The target is L-dopachrome isomerase from the mite group Psoroptidia, a relative of the cytokine MIF. The binder is a minibinder of 65 residues. Binding effects were predicted by scoring modelled interfaces, so the structures and the verdicts alike are computed, not measured.

Target sequence: MPLLQIFTNISRQEIPKNFGPTLASVLIGSLRNKPIESISIQITSDQYISLGSNDDEPSAIVYLRSIGSMDLDDNRKTVRSVTDFIHSKIGIKTDNIRMVLQNHSIDTIGKGGILACDSLK

Starting design: GFEEFTEAIYEMDDDELQEFYVKLILYLDDHDLLDEVKIKGYDFKSDEEFKQAMEKMLEIELENQ

Co-folded model of the target and the binder:
Amino acid sequence: MPLLQIFTNISRQEIPKNFGPTLASVLIGSLRNKPIESISIQITSDQYISLGSNDDEPSAIVYLRSIGSMDLDDNRKTVRSVTDFIHSKIGIKTDNIRMVLQNHSIDTIGKGGILACDSLK
Amino acid sequence: GFEEFTEAIYEMDDDELQEFYVKLILYLDDHDLLDEVKIKGYDFKSDEEFKQAMEKMLEIELENQ
């Protein structure tokens, strides 16, 4: 169950309709064996962000948390795909997009009050 | 032609194919076609829906000539 969070200093009005569902379609290209229905996307706009000394350009900080599909080759594809999508859809320079990828075990992610490890039983 | 395009897709390495996939998703979204194409999974080279998405893109490009 992948969880992607984007924090950005652009305004809510600049985020296109269907941004989340379209990004989910991008993610399934690199997140092996993750059905699109399992992907959750959150974007939080109008945030203050500084990247080093730069605090006045469009920017984003991205966190992706997933169970598996995060070996080095997977992460290369995911980082590039998500970065290119954000740049294309909301105009943030790729150098101003920072991304963290966190691989989780099945005992640290839950849905509907049930851990992933308990859903597989 | 379409056959030559399909052969080029099958000769792409994984990096090239991932770049193409992202561009295809952006193209379909820009034409309001993404909901009509039900790409379902990671192994999209063998995915019938991926092949149909490519065909849809090519149909649009041919109509715009």
């Amino acid at each position: 169950m992948p969880l992607l969070q984007i924090f950005t200093n652009i305004s809510r009005q600049e985020i296109p309709k269907n941004f989340g569902p379209t990004l989910a379609s991008v993610l399934i290209g690199s997140l092996r064996n993750k059905p699109i229905e399992s992907i959750s996307i959150q974007i939080t706009s109008d945030q203050y962000i500084s990247l080093g000394s730069n605090d006045d350009e469009p920017s984003a900080i991205v966190y992706l948390r997933s169970i598996g599909s995060m070996d080095l080759d997977d992460n290369r594809k995911t980082v590039r795909s998500v970065t290119d999508f954000i740049h294309s859809k909301i105009g943030i320079k790729t150098d101003n997009i920072r991304m963290v990828l966190q691989n989780h075990s099945i005992d640290t992610i839950g849905k509907g009050g049930i851990l992933a490890c308990d859903s597989l039983k | 032609g379409f056959e030559e395009f399909t052969e080029a897709i099958y000769e792409m390495d994984d990096d090239e194919l991932q770049e193409f996939y992202v561009k295809l998703i952006l193209y379909l979204d820009d034409h309001d076609l993404l909901d009509e194409v039900k790409i379902k999974g990671y192994d999209f080279k063998s995915d019938e829906e991926f092949k149909q998405a490519m065909e849809k893109m090519l149909e649009i490009e041919l109509e715009n000539q």

In the starting model, the binder laid its second helix across two helical stretches of the target, one around Thr22 to Ser30 and the other around Lys77 to Lys89. Acidic binder residues faced basic target residues: Glu19 paired with the target's Arg80, while Asp29 and Asp30 both paired with its Lys89. Between them, the binder's Tyr21 hydrogen-bonded to the backbone of the target's Ser25 and packed on Val26 and Gly29, and Leu26 sat against Phe85, Ser88 and Lys89. A binder loop added Tyr42 on the target's Arg32 and Phe44 on its Gly29.

## Mutant 1: positions 19 and 40

This mutant carried aspartate in place of Glu19, in the second helix, and glutamate in place of Lys40, in the loop. Scored against the starting design, its binding was predicted to be far better, and both mutations were carried forward. Asp19 kept the salt bridge with the target's Arg80, despite sitting near the like-charged Asp84. Residue 40 made only faint contacts before and after. Elsewhere, the binder's Asp15 now paired with Arg80 and its Asp47 with Arg32, while Lys45 packed on Asn33. The extra charge pairing probably helped, though the two mutations cannot be credited separately.

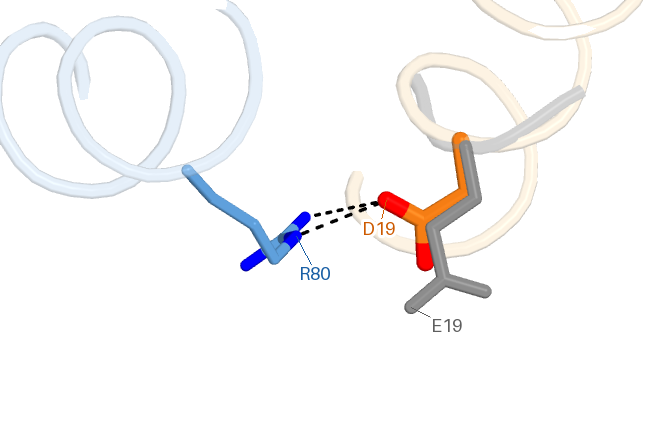
Aspartate in place of Glu19, with the old side chain in gray, the new one in orange and the target's Arg80 in blue. Each close-up shows one of several predicted models, with close polar atoms joined by dashes; the description keeps to bonds found in a majority of the models.

## Mutant 2: positions 15 and 30

Here is what tryptophan in place of Asp15 and tyrosine in place of Asp30 did to this binder: together they were predicted to lower its affinity. The incumbent stayed. Both positions lie in the second helix. Asp15 had paired with the target's Arg80; Trp15 instead lay across Arg76, Lys77 and Arg80. Asp30 had paired with Lys89, and Tyr30 held no steady contact. The likely cost was two charge pairs on a basic surface, which the tryptophan's broad packing did not repay.

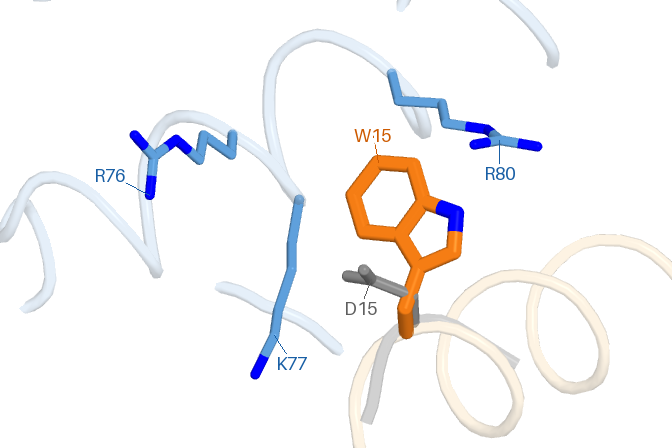
Tryptophan in place of Asp15, shown with the target's Arg76, Lys77 and Arg80.

## Mutant 3: positions 40 and 44

Leucine in place of Glu40 and tyrosine in place of Phe44, both in the loop, had a predicted effect unfavorable for binding, so the incumbent stood. Glu40 had only brushed the target's Ile36 and Glu37, and Leu40 lost even that. Tyr44 still packed on Ile28 but no longer on Gly29, and the neighboring Lys45 came away from Asn33. The thinner loop contact may account for the loss, but the pair does not show which mutation mattered more.

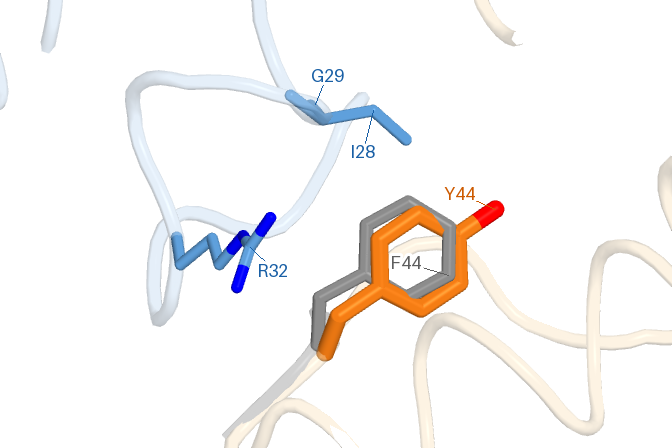
Tyrosine in place of Phe44, shown with the target's Ile28, Gly29 and Arg32.

## Mutant 4: positions 21 and 40

For phenylalanine in place of Tyr21, in the second helix, and proline in place of Glu40, in the loop, the predicted change in affinity was a large loss. Neither was kept. Phe21 still packed on the target's Ser25, Val26 and Gly29, but it had no hydroxyl with which to hydrogen-bond to the backbone of Ser25. That missing bond is a plausible cause. Pro40 still touched Ile36 lightly, and Lys45 lost its packing on Asn33, so the blame may be shared.

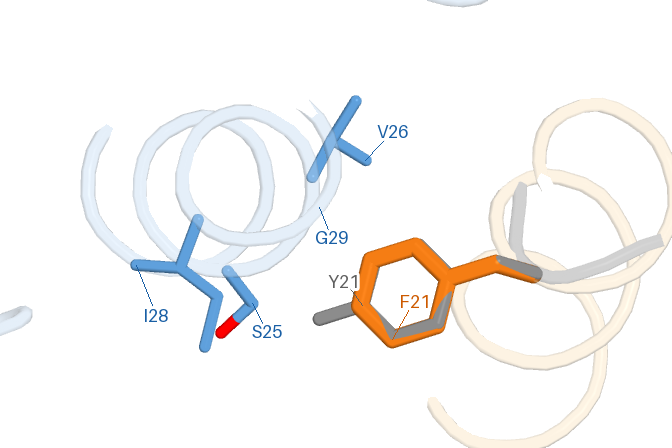
Phenylalanine in place of Tyr21, shown with the target's Ser25, Val26, Ile28 and Gly29.

## Mutant 5: positions 18, 21 and 40

This mutant combined leucine in place of Gln18, lysine in place of Tyr21 and threonine in place of Glu40. Against the incumbent, its binding was predicted to be far worse, and the incumbent was retained. Gln18 had packed on the target's Gly29, Ser30 and Lys77 and hydrogen-bonded to Ser81, beside Tyr21 with its own hydrogen bond and packing. The model gave no reliable placement for the mutant, so its new contacts cannot be read. Leucine cannot replace glutamine's side-chain hydrogen bond, which may be part of the problem.

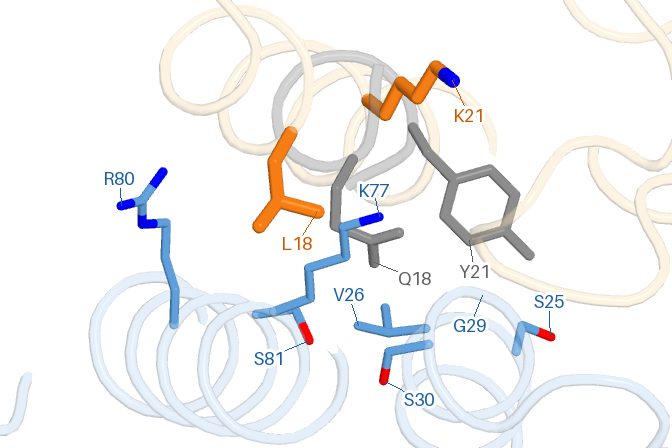
Leucine in place of Gln18 and lysine in place of Tyr21, shown with the target's Ser25, Val26, Gly29, Ser30, Lys77, Arg80 and Ser81.

## Mutant 6: positions 18, 47 and 62

Here is what asparagine in place of Gln18, leucine in place of Asp47 and glutamate in place of Leu62 did as a set: they were predicted to lower affinity severely. The incumbent remained. Asp47, at the fourth helix, had formed a salt bridge with the target's Arg32, which an uncharged leucine cannot make. Leu62, in the same helix, had no steady target contact to lose. Again the modelled pose was too uncertain to interpret, and the three mutations cannot be separated.

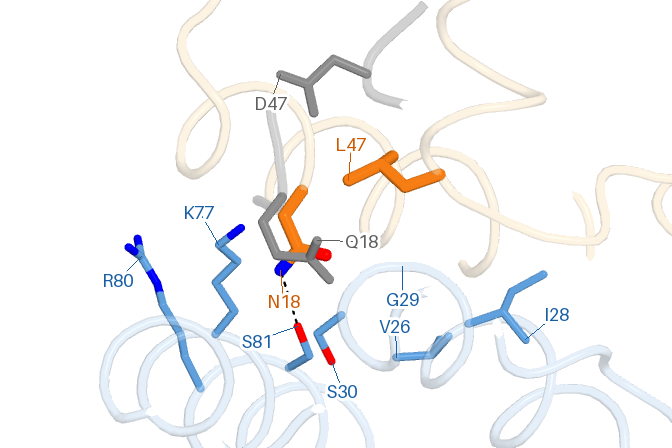
Asparagine in place of Gln18 and leucine in place of Asp47, shown with the target's Val26, Ile28, Gly29, Ser30, Lys77, Arg80 and Ser81.

## Mutant 7: positions 18, 25 and 26

Asparagine in place of Gln18, leucine in place of Ile25 and glutamine in place of Leu26, all in the second helix, had a predicted effect strongly unfavorable for binding. None was adopted. Ile25 had packed on the target's Ser25 and Val26, and Leu26 on Phe85, Ser88 and Lys89. Putting a polar glutamine where a greasy side chain met Phe85 is the most obvious liability, but with no dependable pose and three simultaneous mutations, that remains a guess.

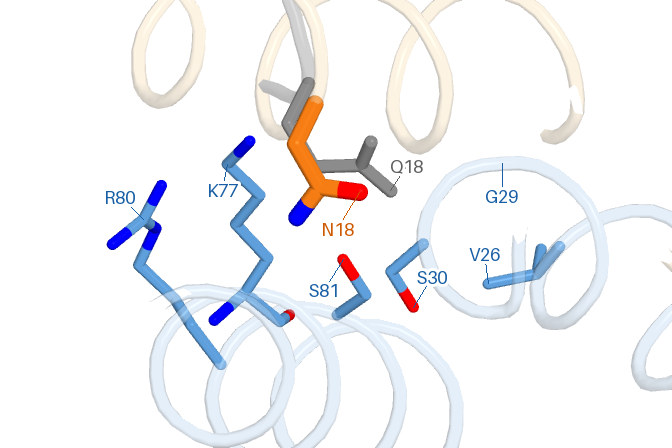
Asparagine in place of Gln18, with the mutant laid onto the earlier design's pose, beside the target's Val26, Gly29, Ser30, Lys77, Arg80 and Ser81.

## Mutant 8: positions 26, 41 and 42

For isoleucine in place of Leu26, glutamine in place of Gly41 and isoleucine in place of Tyr42, the predicted change was a gain in affinity. All three entered the incumbent. Ile26 kept the packing on the target's Phe85 but left Ser88 and Lys89. Gln41, like the glycine before it, had no steady contact, and Ile42 gave up Tyr42's light touches on Ile28, Pro35 and Ile36. Asp19 now packed on Arg80 as well. On balance, the contacts do not explain the improvement.

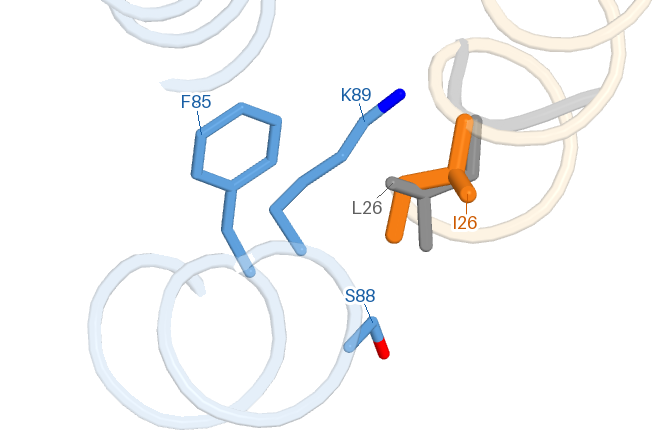
Isoleucine in place of Leu26, shown with the target's Phe85, Ser88 and Lys89.

## Mutant 9: positions 22, 40 and 44

This mutant had threonine in place of Val22, lysine in place of Glu40 and serine in place of Phe44. Compared with the incumbent, its binding was predicted to be worse, and it was set aside. Thr22 packed on the target's Val26 and Ser81, where valine had touched only Ser81. Lys40 gained packing and a backbone-to-backbone hydrogen bond at Ile36, and Gln41 reached Asn33, Lys34 and Pro35. But Phe44's packing on Ile28, Gly29 and Arg32 gave way to a hydrogen bond from Ser44's backbone to Asn33. Losing that large aromatic surface may have outweighed the gains.

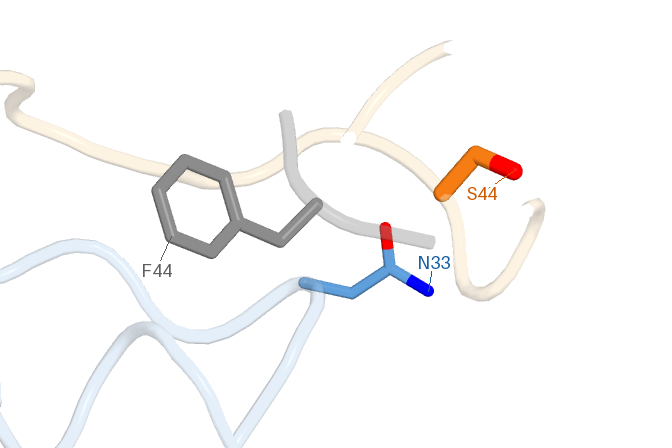
Serine in place of Phe44, with the old binder laid onto the new pose, beside the target's Asn33.

## Mutant 10: positions 30 and 40

Here is what histidine in place of Asp30 and arginine in place of Glu40 did to the binder: the pair was predicted to cut affinity sharply. The incumbent was unchanged. Asp30 had held a salt bridge with the target's Lys89, and His30 only grazed that lysine. Histidine brings no negative charge to pair with it, a reasonable explanation for much of the loss. Arg40 lost the faint contact with Ile36, and its share is unknown.

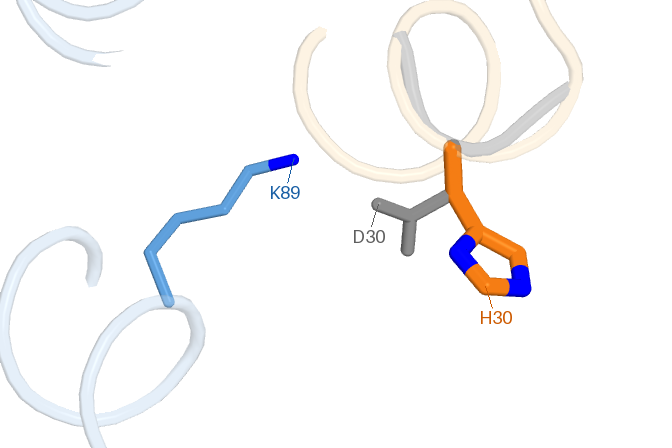
Histidine in place of Asp30, shown with the target's Lys89.

## Mutant 11: positions 18 and 39

Asparagine in place of Gln18, in the second helix, and leucine in place of Ile39, in the loop, had a predicted effect favorable for binding, and both joined the incumbent. Asn18 let go of the target's Gly29 and Ser30 but kept its packing on Lys77 and its hydrogen bond to Ser81, and added one to the backbone of Lys77. Leu39 kept Ser25 and lost Ile28, while Asp14 lost a salt bridge with Lys77. The added hydrogen bond may have helped, though the mutations were not tested apart.

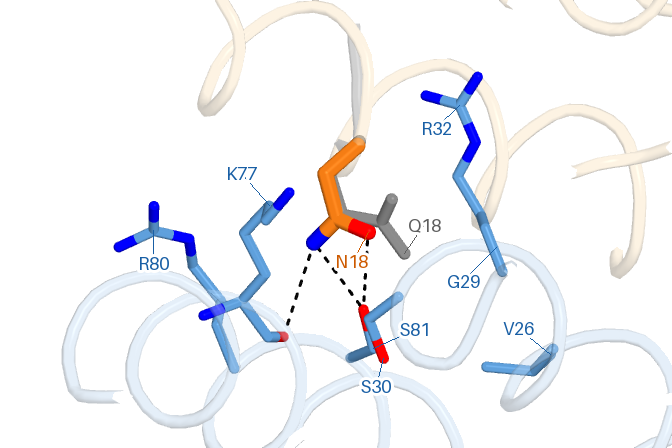
Asparagine in place of Gln18, shown with the target's Val26, Gly29, Ser30, Arg32, Lys77, Arg80 and Ser81.

## Mutant 12: positions 21 and 44

For phenylalanine in place of Tyr21 and serine in place of Phe44, the predicted change was a large loss of affinity. The incumbent held. Phe21 packed on the target's Val26, Ile28 and Gly29 but again lacked the hydrogen bond to the backbone of Ser25. Ser44 merely skimmed Arg32, where Phe44 had packed on three residues. Small packing gains by Val22, Leu39 and Phe50 did not compensate. Losing a hydrogen bond and an aromatic contact together fits the result, without dividing the blame.

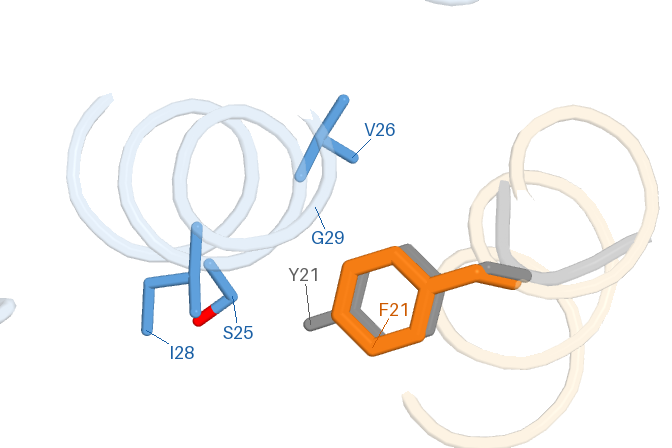
Phenylalanine in place of Tyr21, shown with the target's Ser25, Val26, Ile28 and Gly29.

## Mutant 13: positions 30 and 44

This mutant paired serine in place of Asp30 with glutamine in place of Phe44. Set against the incumbent, its binding was predicted to be far worse, and neither mutation was kept. Ser30 still hydrogen-bonded to the target's Lys89 but, being uncharged, could not form the salt bridge. Gln44 kept a backbone hydrogen bond with Arg32 and moved its packing from Ile28, Gly29 and Arg32 to Asn33, Lys34 and Pro35. The missing charge at position 30 is a likely contributor, alongside the loss of the phenylalanine.

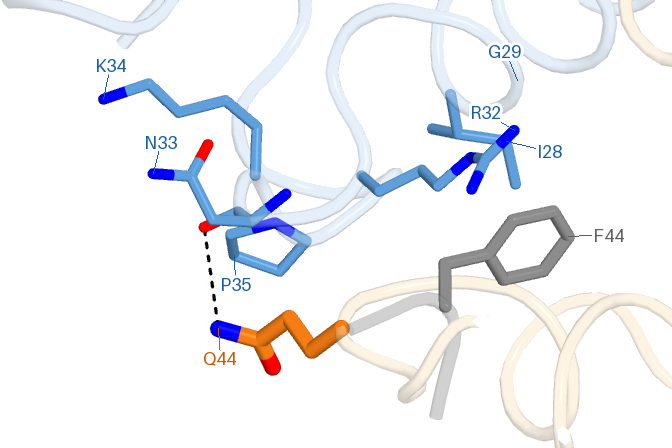
Glutamine in place of Phe44, shown with the target's Ile28, Gly29, Arg32, Asn33, Lys34 and Pro35.

## Mutant 14: positions 44 and 46

Here is what isoleucine in place of Phe44 and threonine in place of Ser46 did: they were predicted to leave affinity about the same. The incumbent was kept. Ile44 still packed on the target's Ile28 and Arg32, though not Gly29, and its backbone hydrogen bond moved from Arg32 to Asn33. Thr46 touched Arg32 as lightly as serine had. Another greasy side chain apparently served at position 44, perhaps because it preserved the contact with Ile28.

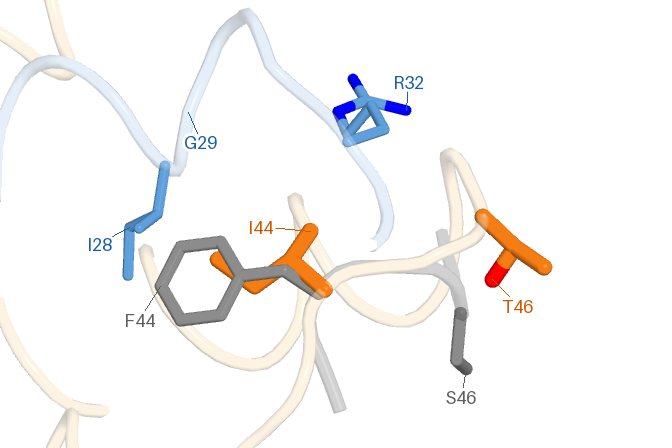
Isoleucine in place of Phe44 and threonine in place of Ser46, shown with the target's Ile28, Gly29 and Arg32.

## Mutant 15: positions 26 and 34

Tyrosine in place of Ile26, in the second helix, and glutamine in place of Leu34, in the third, had a predicted effect strongly unfavorable for binding. Both were dropped. Locally, Tyr26 looked richer: it packed on the target's Phe85 and Ser88 and hydrogen-bonded to the backbone of Phe85. Gln34 made only slight contacts, as leucine had. Elsewhere, Asn18 lost its hydrogen bond to the backbone of Lys77, and Asp19 its packing on Arg80. The bulkier tyrosine may have disturbed these neighbors, but the contacts do not settle it.

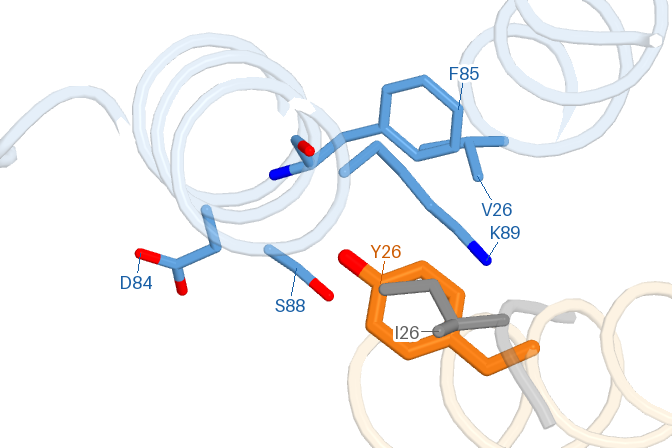
Tyrosine in place of Ile26, shown with the target's Val26, Asp84, Phe85, Ser88 and Lys89.

## Mutant 16: positions 15, 18 and 19

For valine in place of Asp15, aspartate in place of Asn18 and proline in place of Asp19, the predicted change was a large loss of affinity. The incumbent stood. Asp19 had been the salt-bridge partner of the target's Arg80, and Asn18 had hydrogen-bonded at Lys77 and Ser81; Asp15 had only brushed Lys77. No trustworthy pose emerged. Proline has no charge to offer Arg80 and fits poorly within a helix, so it is a natural suspect, though not an isolated one.

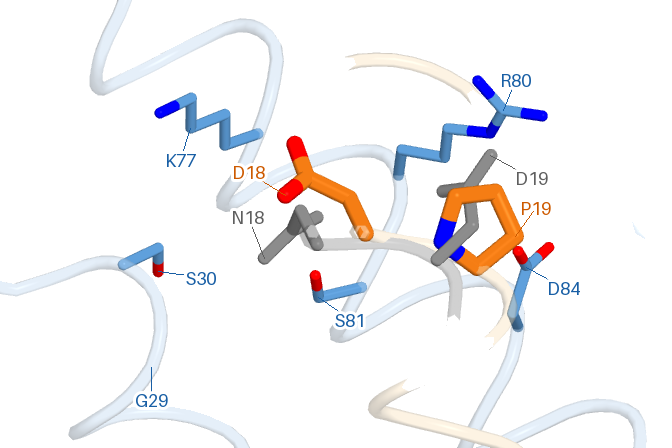
Aspartate in place of Asn18 and proline in place of Asp19, shown with the target's Gly29, Ser30, Lys77, Arg80, Ser81 and Asp84.

## What this target wants from a binder

The best design was therefore the incumbent left by mutant 11, predicted to bind far better than the start. It carries Asn18, Asp19, Ile26, Leu39, Glu40, Gln41 and Ile42.

Final design: GFEEFTEAIYEMDDDELNDFYVKLIIYLDDHDLLDEVKLEQIDFKSDEEFKQAMEKMLEIELENQ

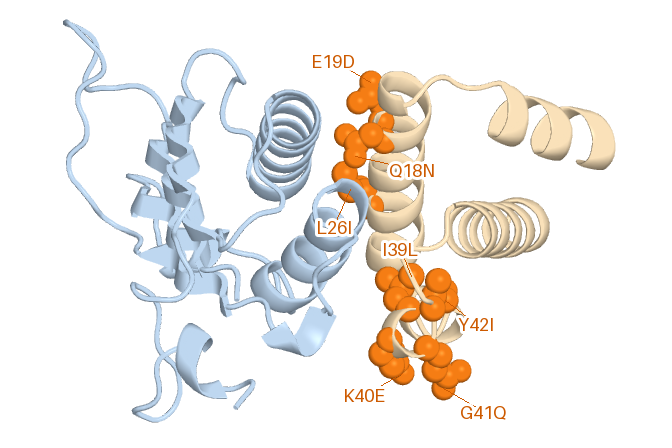
The whole final complex, with the target in pale blue, the binder in pale orange and the side chains that differ from the start as orange spheres.

The predictions favor a binder helix that presents acids to the target's basic residues: Asp19 to Arg80, and Asp30 to Lys89. Tyrosine, histidine and serine at position 30 all came with losses. Asp47, facing Arg32, looks worth keeping for the same reason, though its one replacement came in a triple mutant.

Between the acids, position 21 favors tyrosine, which combines packing with a hydrogen bond to the backbone of Ser25; phenylalanine failed in two different pairings. Position 18 suits a side chain that can hydrogen-bond near Lys77 and Ser81. Asparagine appeared in one improved mutant and two poor ones, so its value seems to depend on its companions.

Against Phe85, position 26 favors a compact greasy residue such as isoleucine or leucine; glutamine and tyrosine there accompanied large losses. Position 44 wants a greasy side chain over Ile28, with phenylalanine and isoleucine about equal, while tyrosine, serine and glutamine all appeared in weaker mutants.

The things to avoid are uncharged replacements for the paired acids, polar side chains at the greasy contacts, and proline within the binding helix. Most of these mutations were tested in company, so each lesson is a preference to test singly, and more contacts did not always mean a better prediction.